The target is CheW, a bacterial chemotaxis protein that couples chemoreceptors to the kinase CheA.

Target sequence: MANENVEIQLVVFRLGDEEYGVPITQVQEIIHFSKPTRVPKSPPFIEGVINLRGRVIPVIDLKKRFEVEAAQYTEEARIVVVEIHGHTVGLIVSEVSEVLRLPQACIEPPPAVIAGITANYLQGVGKLEDRLLILLDLNKILTAEEENQLVQSGEAV

The site is built mostly from strands, which carry V11, Q28 through H32, N51, L52 and V99. A helix contributes I24, and loops add V27 and R53. The binder is a nanobody of 122 residues.

Starting sequence: EVQLLESGGGEVQPGGSLRLSCAASGFAFKLYAMSWYRQAPGKQREWVSTILATGSTTYAESVKGRFTISRDNAKNTLYLQMSSLRAEDTAVYYCAKLSGDGGPGDEENVSWGQGTLVTVKP

Computed backbone of the complex, before any changes:
Amino acid sequence: MANENVEIQLVVFRLGDEEYGVPITQVQEIIHFSKPTRVPKSPPFIEGVINLRGRVIPVIDLKKRFEVEAAQYTEEARIVVVEIHGHTVGLIVSEVSEVLRLPQACIEPPPAVIAGITANYLQGVGKLEDRLLILLDLNKILTAEEENQLVQSGEAV
Amino acid sequence: EVQLLESGGGEVQPGGSLRLSCAASGFAFKLYAMSWYRQAPGKQREWVSTILATGSTTYAESVKGRFTISRDNAKNTLYLQMSSLRAEDTAVYYCAKLSGDGGPGDEENVSWGQGTLVTVKP
């Protein structure tokens, strides 16, 4: 099977002016932004929790995680509900723009630093005619220590 | 504008099967959780099944093993395959788009279709 014909489907979202992508297979749903409830003694990368239809979900603000300078969230903000290492996590994003089919041939290895984000968080960079997508590897955006902290913050009861 | 149009309802004998469809438009269908609900005469609307964007499914205990929810993202269509139907399954079935967290007062974040009637003869 030729690799050049293999496509990946991505949910494309924005943090500030940059476009990011995550595999649609890891996205459980998208909901309107609601301000997360702060949890005492939660790790700094946890914005808070939300109650998703009876299920308490930790929420990460990706602008803060990636130190992206951006305006305050607007009504366009969404929470992208994803699975990371078997755990359900909400990701606050500035906007969800589309679902995109991207040929594997358009994906390049990540440079060492892009948009202030280390290559450790990236699956790659998608090049389109007039756009550059930063492809996140959701399985790498947390360290092992942070994964342990996530369990204590969102699912510990 | 979100539009949800159910079809496929009708009369069926006990033990029979039906497949419901819901044509969706006005939103990026593949990004949202979708659900089926039903309302029997004189009763409140009850949840039947939910399918996530990933394809993960959950079911009410009363229908588990008999109903199968599915989606075709290329056709923007939600399905409910019903089998081993019983008189208690008689209801108007509604397609629902979920865009909220499901907390108290979340009905404002649910978009509903007009419903399709399923009648299982006694």

Residues are numbered sequentially along each chain, not by an antibody scheme. All structures and binding effects here are model predictions, and experiments might show something different.

At the start, binder K30 and L31 in CDR1 cover hydrophobic target side chains, and binder A33 rests against target E29. CDR2 runs along target V27 and Q28, while CDR3 makes backbone hydrogen bonds to target H32 and R53. Each candidate is made from the running best, initially this starting design, and compared with it.

With D101→W, the binder is predicted to bind more loosely than the running best. In CDR3, D101 lies against target L52 and shares a backbone hydrogen bond with target R53. Tryptophan removes the charge and adds a large ring, either of which could disturb that arrangement. The candidate has no reliable pose to tell the two apart.

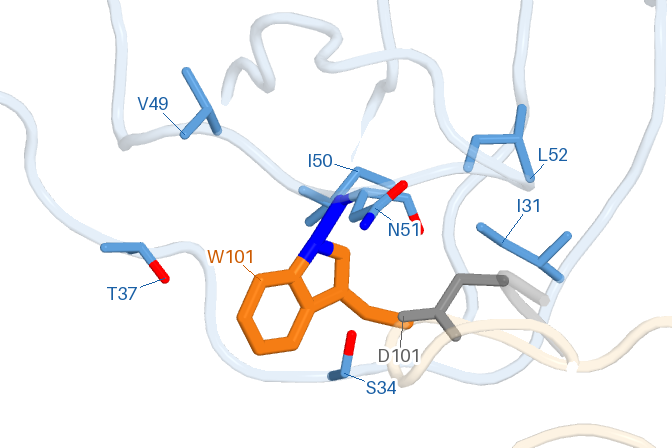
D101→W near target I31, N51 and L52, with the old side chain in gray, the new one in orange and target residues in blue. The close-ups each come from a single predicted structure, whose polar contacts are dashed; the text goes by what most predictions agree on, which may be fewer bonds.

In the L31→V + Y32→N + D101→G variant, predicted recognition of the target is far poorer. Binder L31 sits among target V11, I30 and V99, whereas binder Y32 only grazes target I30 and R78. Shortening L31 while stripping the side chain from D101 could loosen two loops at once, but the new pose is uncertain and no single mutation can be blamed.

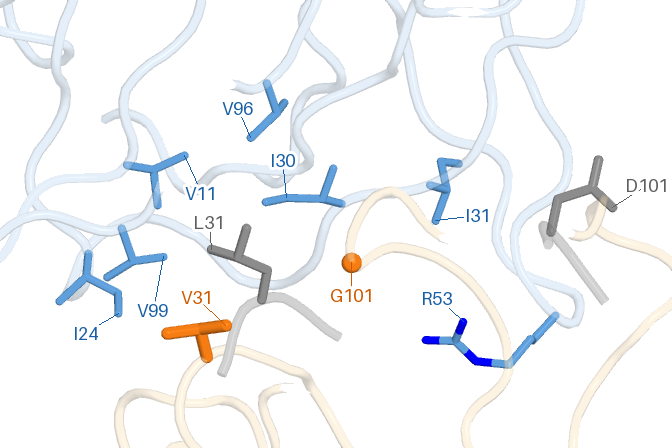
L31→V and D101→G, with target residues including V11, I30, R53 and V99.

The binder with L31→D is predicted to be a far weaker hit than the running best. Leucine fills a hydrophobic patch while its backbone bonds to that of target I30. The aspartate cannot be placed with confidence, but burying a charge among nonpolar side chains would cost it its water without offering a partner in return.

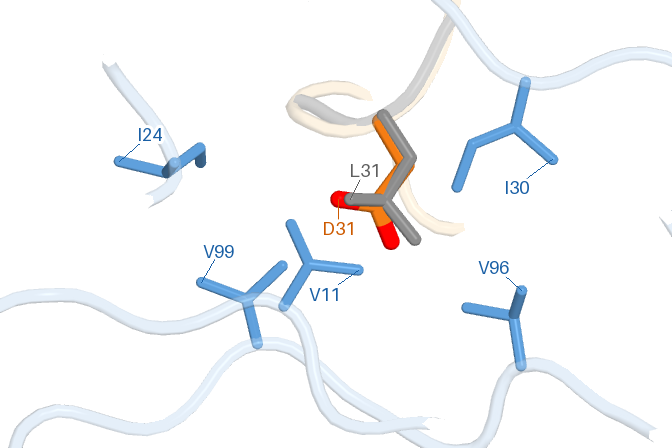
L31→D laid onto the earlier design's pose, among target V11, I24, I30 and V99.

G100→N gives much looser modelled binding than the running best. This CDR3 glycine hydrogen bonds to target R53 through its backbone. Glycine fits tight spaces and adopts backbone angles that other residues find costly, so asparagine may crowd or reshape the loop. No dependable pose is available to confirm this.

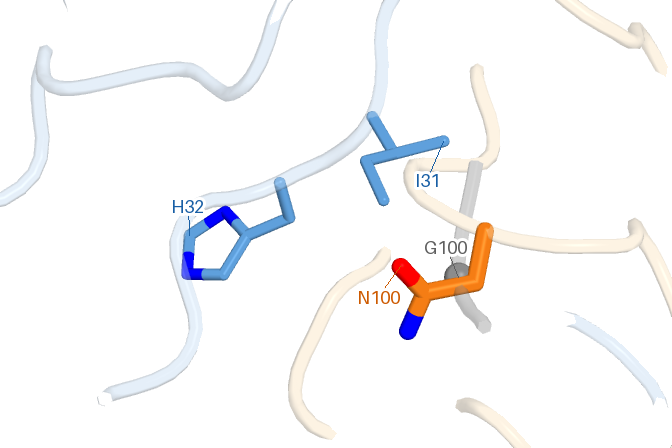
G100→N beside target I31 and H32.

In the L52→G variant, predicted recognition of the target is better, and this candidate becomes the running best. Binder L52 in CDR2 leans on target Q28, while the glycine only brushes target E29 and R53. The pose shifts: binder A53 now meets target E29, and binder D101 rests on target R53. Meanwhile binder K30 loses target V99, and binder L31 loses both V11 and V99. Since glycine contributes so little itself, the gain plausibly comes from letting the nanobody settle differently.

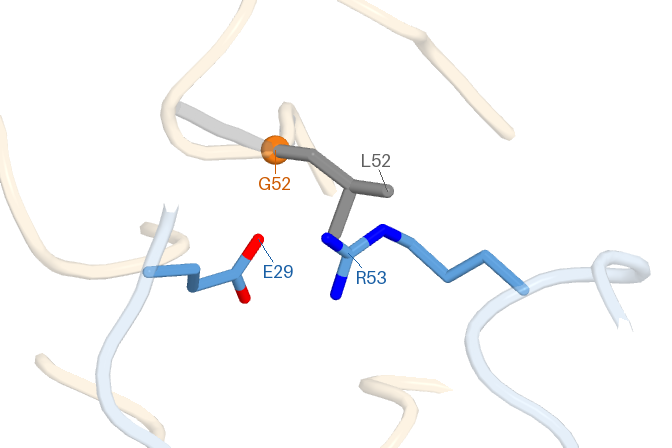
L52→G near target E29 and R53, with the old binder laid onto the new pose.

The binder with A53→S + D101→F + E108→L is a far weaker hit than the running best in the prediction. The mutations alter both newly gained contacts, binder A53 on target E29 and binder D101 on target R53. Binder E108 in CDR3 hardly reaches target H32. Trading acidic residues for hydrophobic ones may upset CDR3, but the pose is unresolved and the effects cannot be separated.

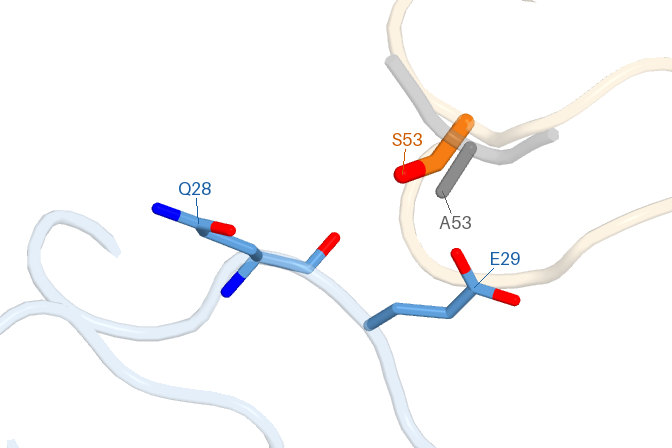
A53→S laid onto the earlier design's pose, next to target Q28 and E29.

With S56→D, the binder is expected to bind more tightly than the running best. Serine at this CDR2 position scarcely touches target R53, whereas aspartate forms a salt bridge with it. That pairing appears to outweigh both the nearby like charge of target E29 and the loss of binder D101's contact with R53. S56→D is carried forward alongside L52→G.

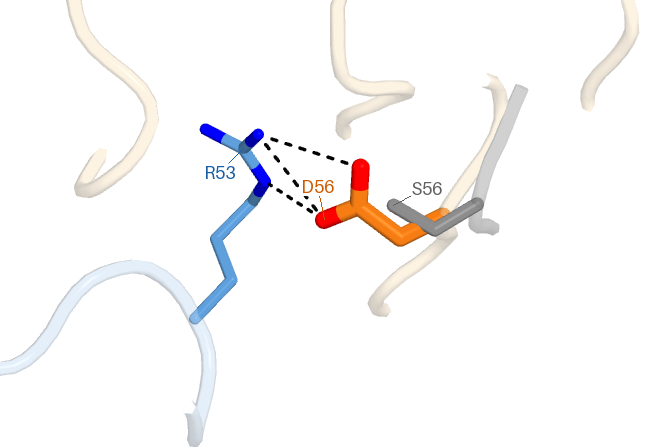
S56→D next to target R53.

In the T54→A variant, predicted recognition of the target is intact, about level with the running best. Binder T54 in CDR2 lies against target Q28, and alanine keeps no steady contact. The threonine's contact therefore seems to be worth little. With no gain, the mutation is not kept.

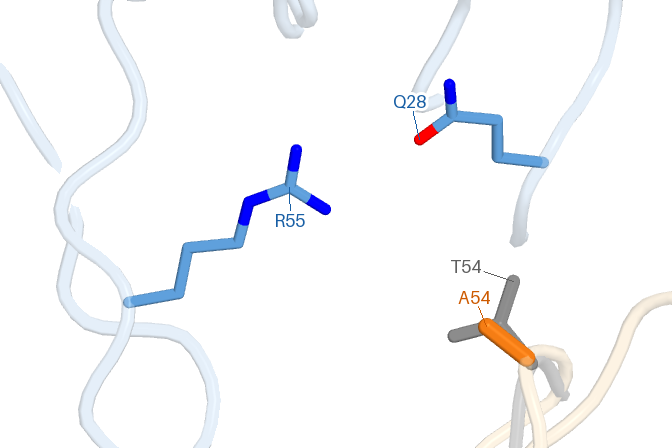
T54→A with target Q28 and R55.

The binder with T54→Q + S99→G + D101→E is predicted to be a stronger hit than the running best. Binder Q54 keeps the contact with target Q28 and adds a hydrogen bond to its backbone. In CDR3, S99 has only a glancing contact with target H32 at this stage, and G99 makes a backbone-to-backbone bond there. Binder D101 has no steady partner, but E101 lies against target L52 and bonds through its backbone to target R53.

The longer side chains at 54 and 101 may offer useful reach, although this candidate cannot apportion the credit. All three mutations join the running best.

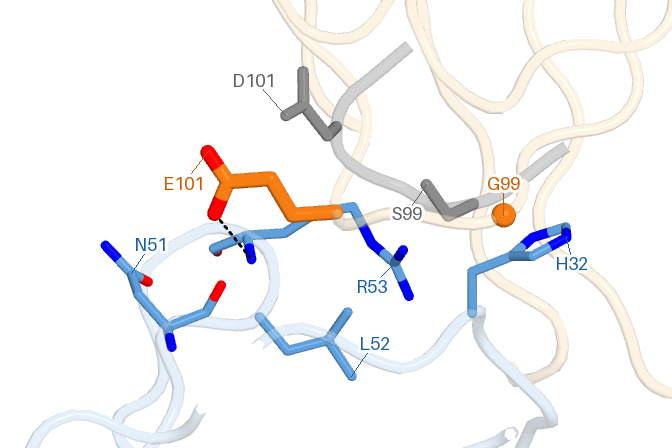
D101→E and S99→G, with target H32, N51, L52 and R53.

The reversion D56→S is computed to bind more loosely than the running best. The salt bridge to target R53 gives way to a faint touch, and binder E101 loses its contact with target L52. Relief from the like charge of target E29 apparently does not compensate. The aspartate has now been favored in two backgrounds, and it stays.

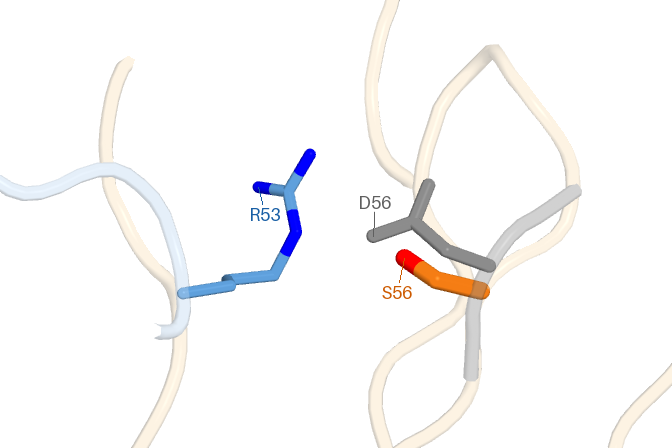
D56→S beside target R53.

In the G99→S variant, modelled recognition of the target is essentially unchanged. Serine retains the backbone pairing with target H32 and adds further hydrogen bonding and packing there, while binder E101 slips off target L52. These changes may cancel, and the tie suggests that glycine is not essential to the earlier three-mutation gain. The running best keeps G99.

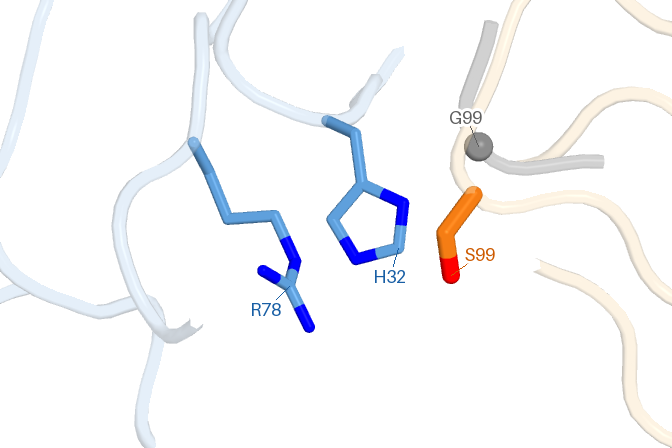
G99→S with target H32 and R78.

The binder with N109→L is predicted to be a hit comparable to the running best. Binder N109 in CDR3 rests on target H32, while leucine finds no lasting contact. As with T54→A, a visible contact disappears at no clear cost, which suggests that it is peripheral. N109 is retained.

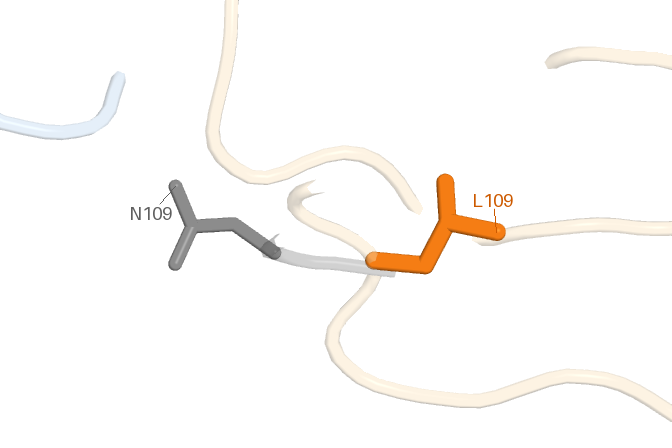
N109→L, with the old binder laid onto the new pose and no target residue close enough to be drawn.

With K30→W, predicted binding is far looser than that of the running best. Both the lysine and the tryptophan sit against target I24, so the contacts do not explain the drop. A rigid ring may fit this part of CDR1 less well than a flexible chain, or the positive charge may matter.

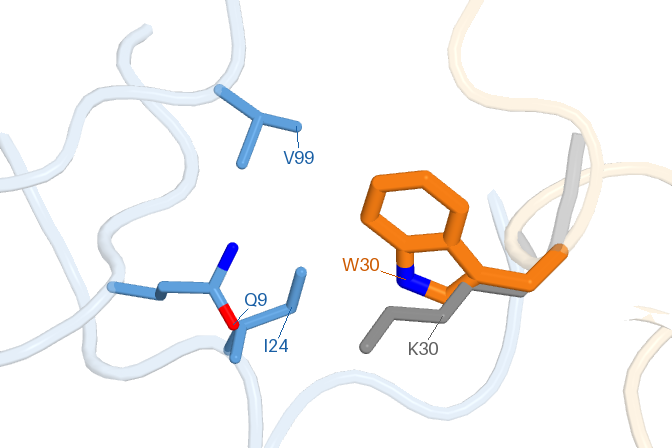
K30→W near target Q9, I24 and V99.

In the E101→I variant, computed recognition of the target is much poorer. Binder E101 touches target L52 and makes a backbone hydrogen bond to target R53. Isoleucine might seem a natural partner for a leucine, yet it yields no trustworthy pose. Together with D101→W, this suggests that the position prefers an acidic side chain to a bulky hydrophobic one.

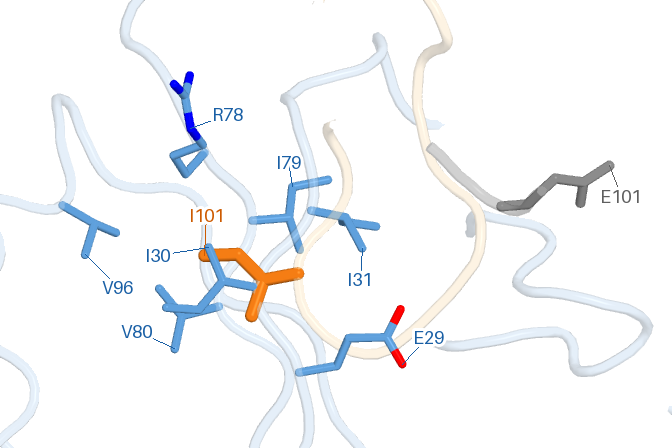
E101→I laid onto the earlier design's pose, with target residues including E29, I30, I31 and R78.

The binder with L31→I + A53→F + G100→R is expected to be a much weaker hit than the running best. All three CDRs change. Before mutation, binder L31 nestles against target I24, V27 and I30, binder A53 meets target E29, and binder G100 skims target I31. Large side chains at the two small positions could cause crowding, but the individual effects are unknown and the pose is uncertain.

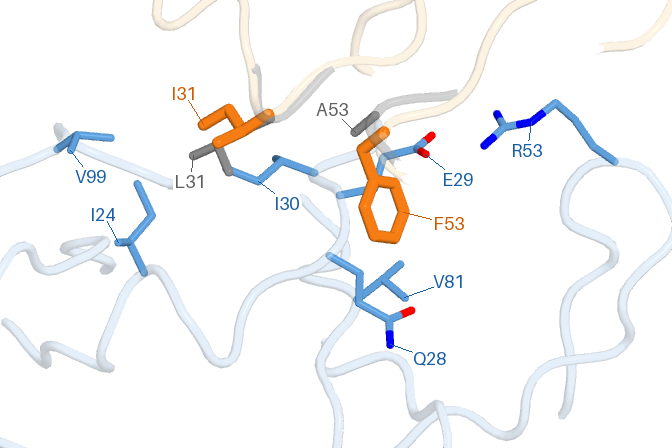
L31→I and A53→F laid onto the earlier design's pose, near target I24, Q28, E29 and I30.

A53→F alone is predicted to bind far more loosely than the running best. Alanine sits close against target E29 and hydrogen bonds to it through the backbone. A phenyl ring probably cannot fit at that distance, although no reliable pose shows a clash. This mutation is enough to cause a large loss, which leaves the effects of its companions in the previous candidate open.

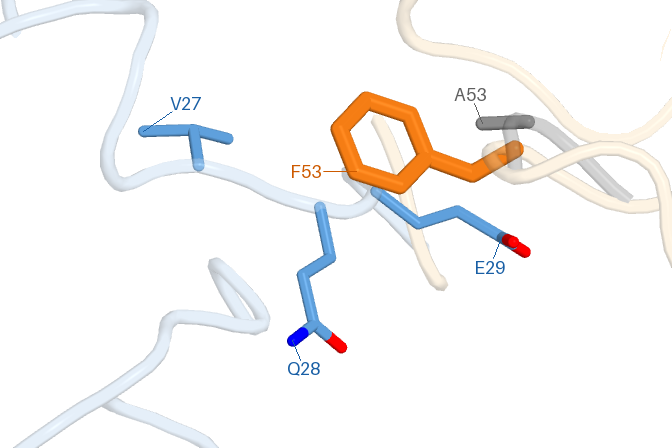
A53→F laid onto the earlier design's pose, beside target V27, Q28 and E29.

In the L31→W + G100→I + E101→T variant, predicted recognition of the target is far poorer. Tryptophan may overfill the space that binder L31 occupies by target I24, V27 and I30. In CDR3, two beta-branched residues could stiffen the stretch that reaches target L52 and R53, and the acidic charge is lost too. With no settled pose, any of these could be responsible.

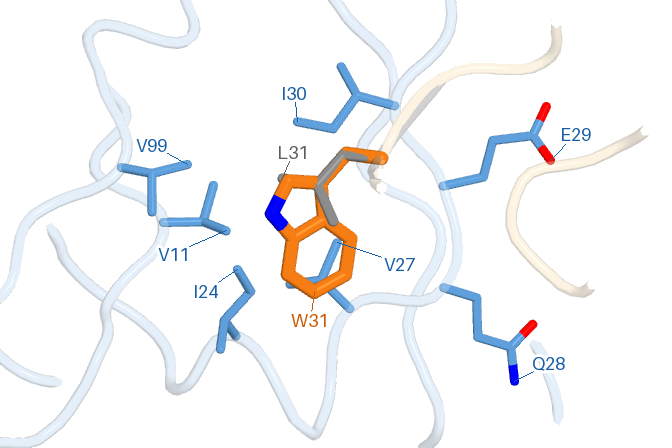
L31→W laid onto the earlier design's pose, among target V11, I24, V27, I30 and V99.

The best design overall carries L52→G + T54→Q + S56→D + S99→G + D101→E. It is predicted to bind far better than the start, and its interface is modelled with moderate confidence.

Final sequence: EVQLLESGGGEVQPGGSLRLSCAASGFAFKLYAMSWYRQAPGKQREWVSTIGAQGDTTYAESVKGRFTISRDNAKNTLYLQMSSLRAEDTAVYYCAKLGGEGGPGDEENVSWGQGTLVTVKP

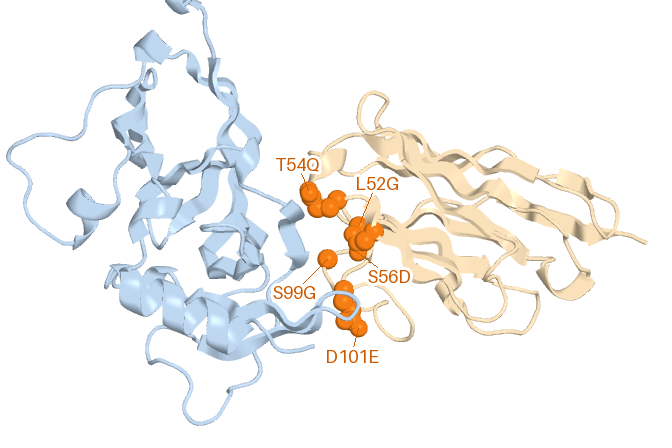
The whole final complex, with the target in pale blue, the binder in pale orange and the side chains that differ from the start as orange spheres.

Against this face of CheW, the predictions favor a hydrophobic anchor in CDR1, a close approach by CDR2 and acidic residues near target R53. The anchor is binder L31, set against target I24, V27 and I30 and bonded to the I30 backbone, with binder K30 and Y32 making contacts on either side. In CDR2, they favor small residues, G52 and A53, and an aspartate at 56 for the salt bridge to target R53. In CDR3, they favor glycine at 100 and an acidic side chain at 101. Binder E101, on target L52, and binder Q54, on target Q28, are supported as part of a combination. There is more freedom at binder position 99, which accepts glycine or serine, and at 109, which accepts asparagine or leucine.

The predictions argue against aspartate at binder position 31, tryptophan at 30, phenylalanine at 53, added bulk at 100 and large hydrophobic side chains at 101. They favor a close fit with well-placed polar groups over extra hydrophobic bulk.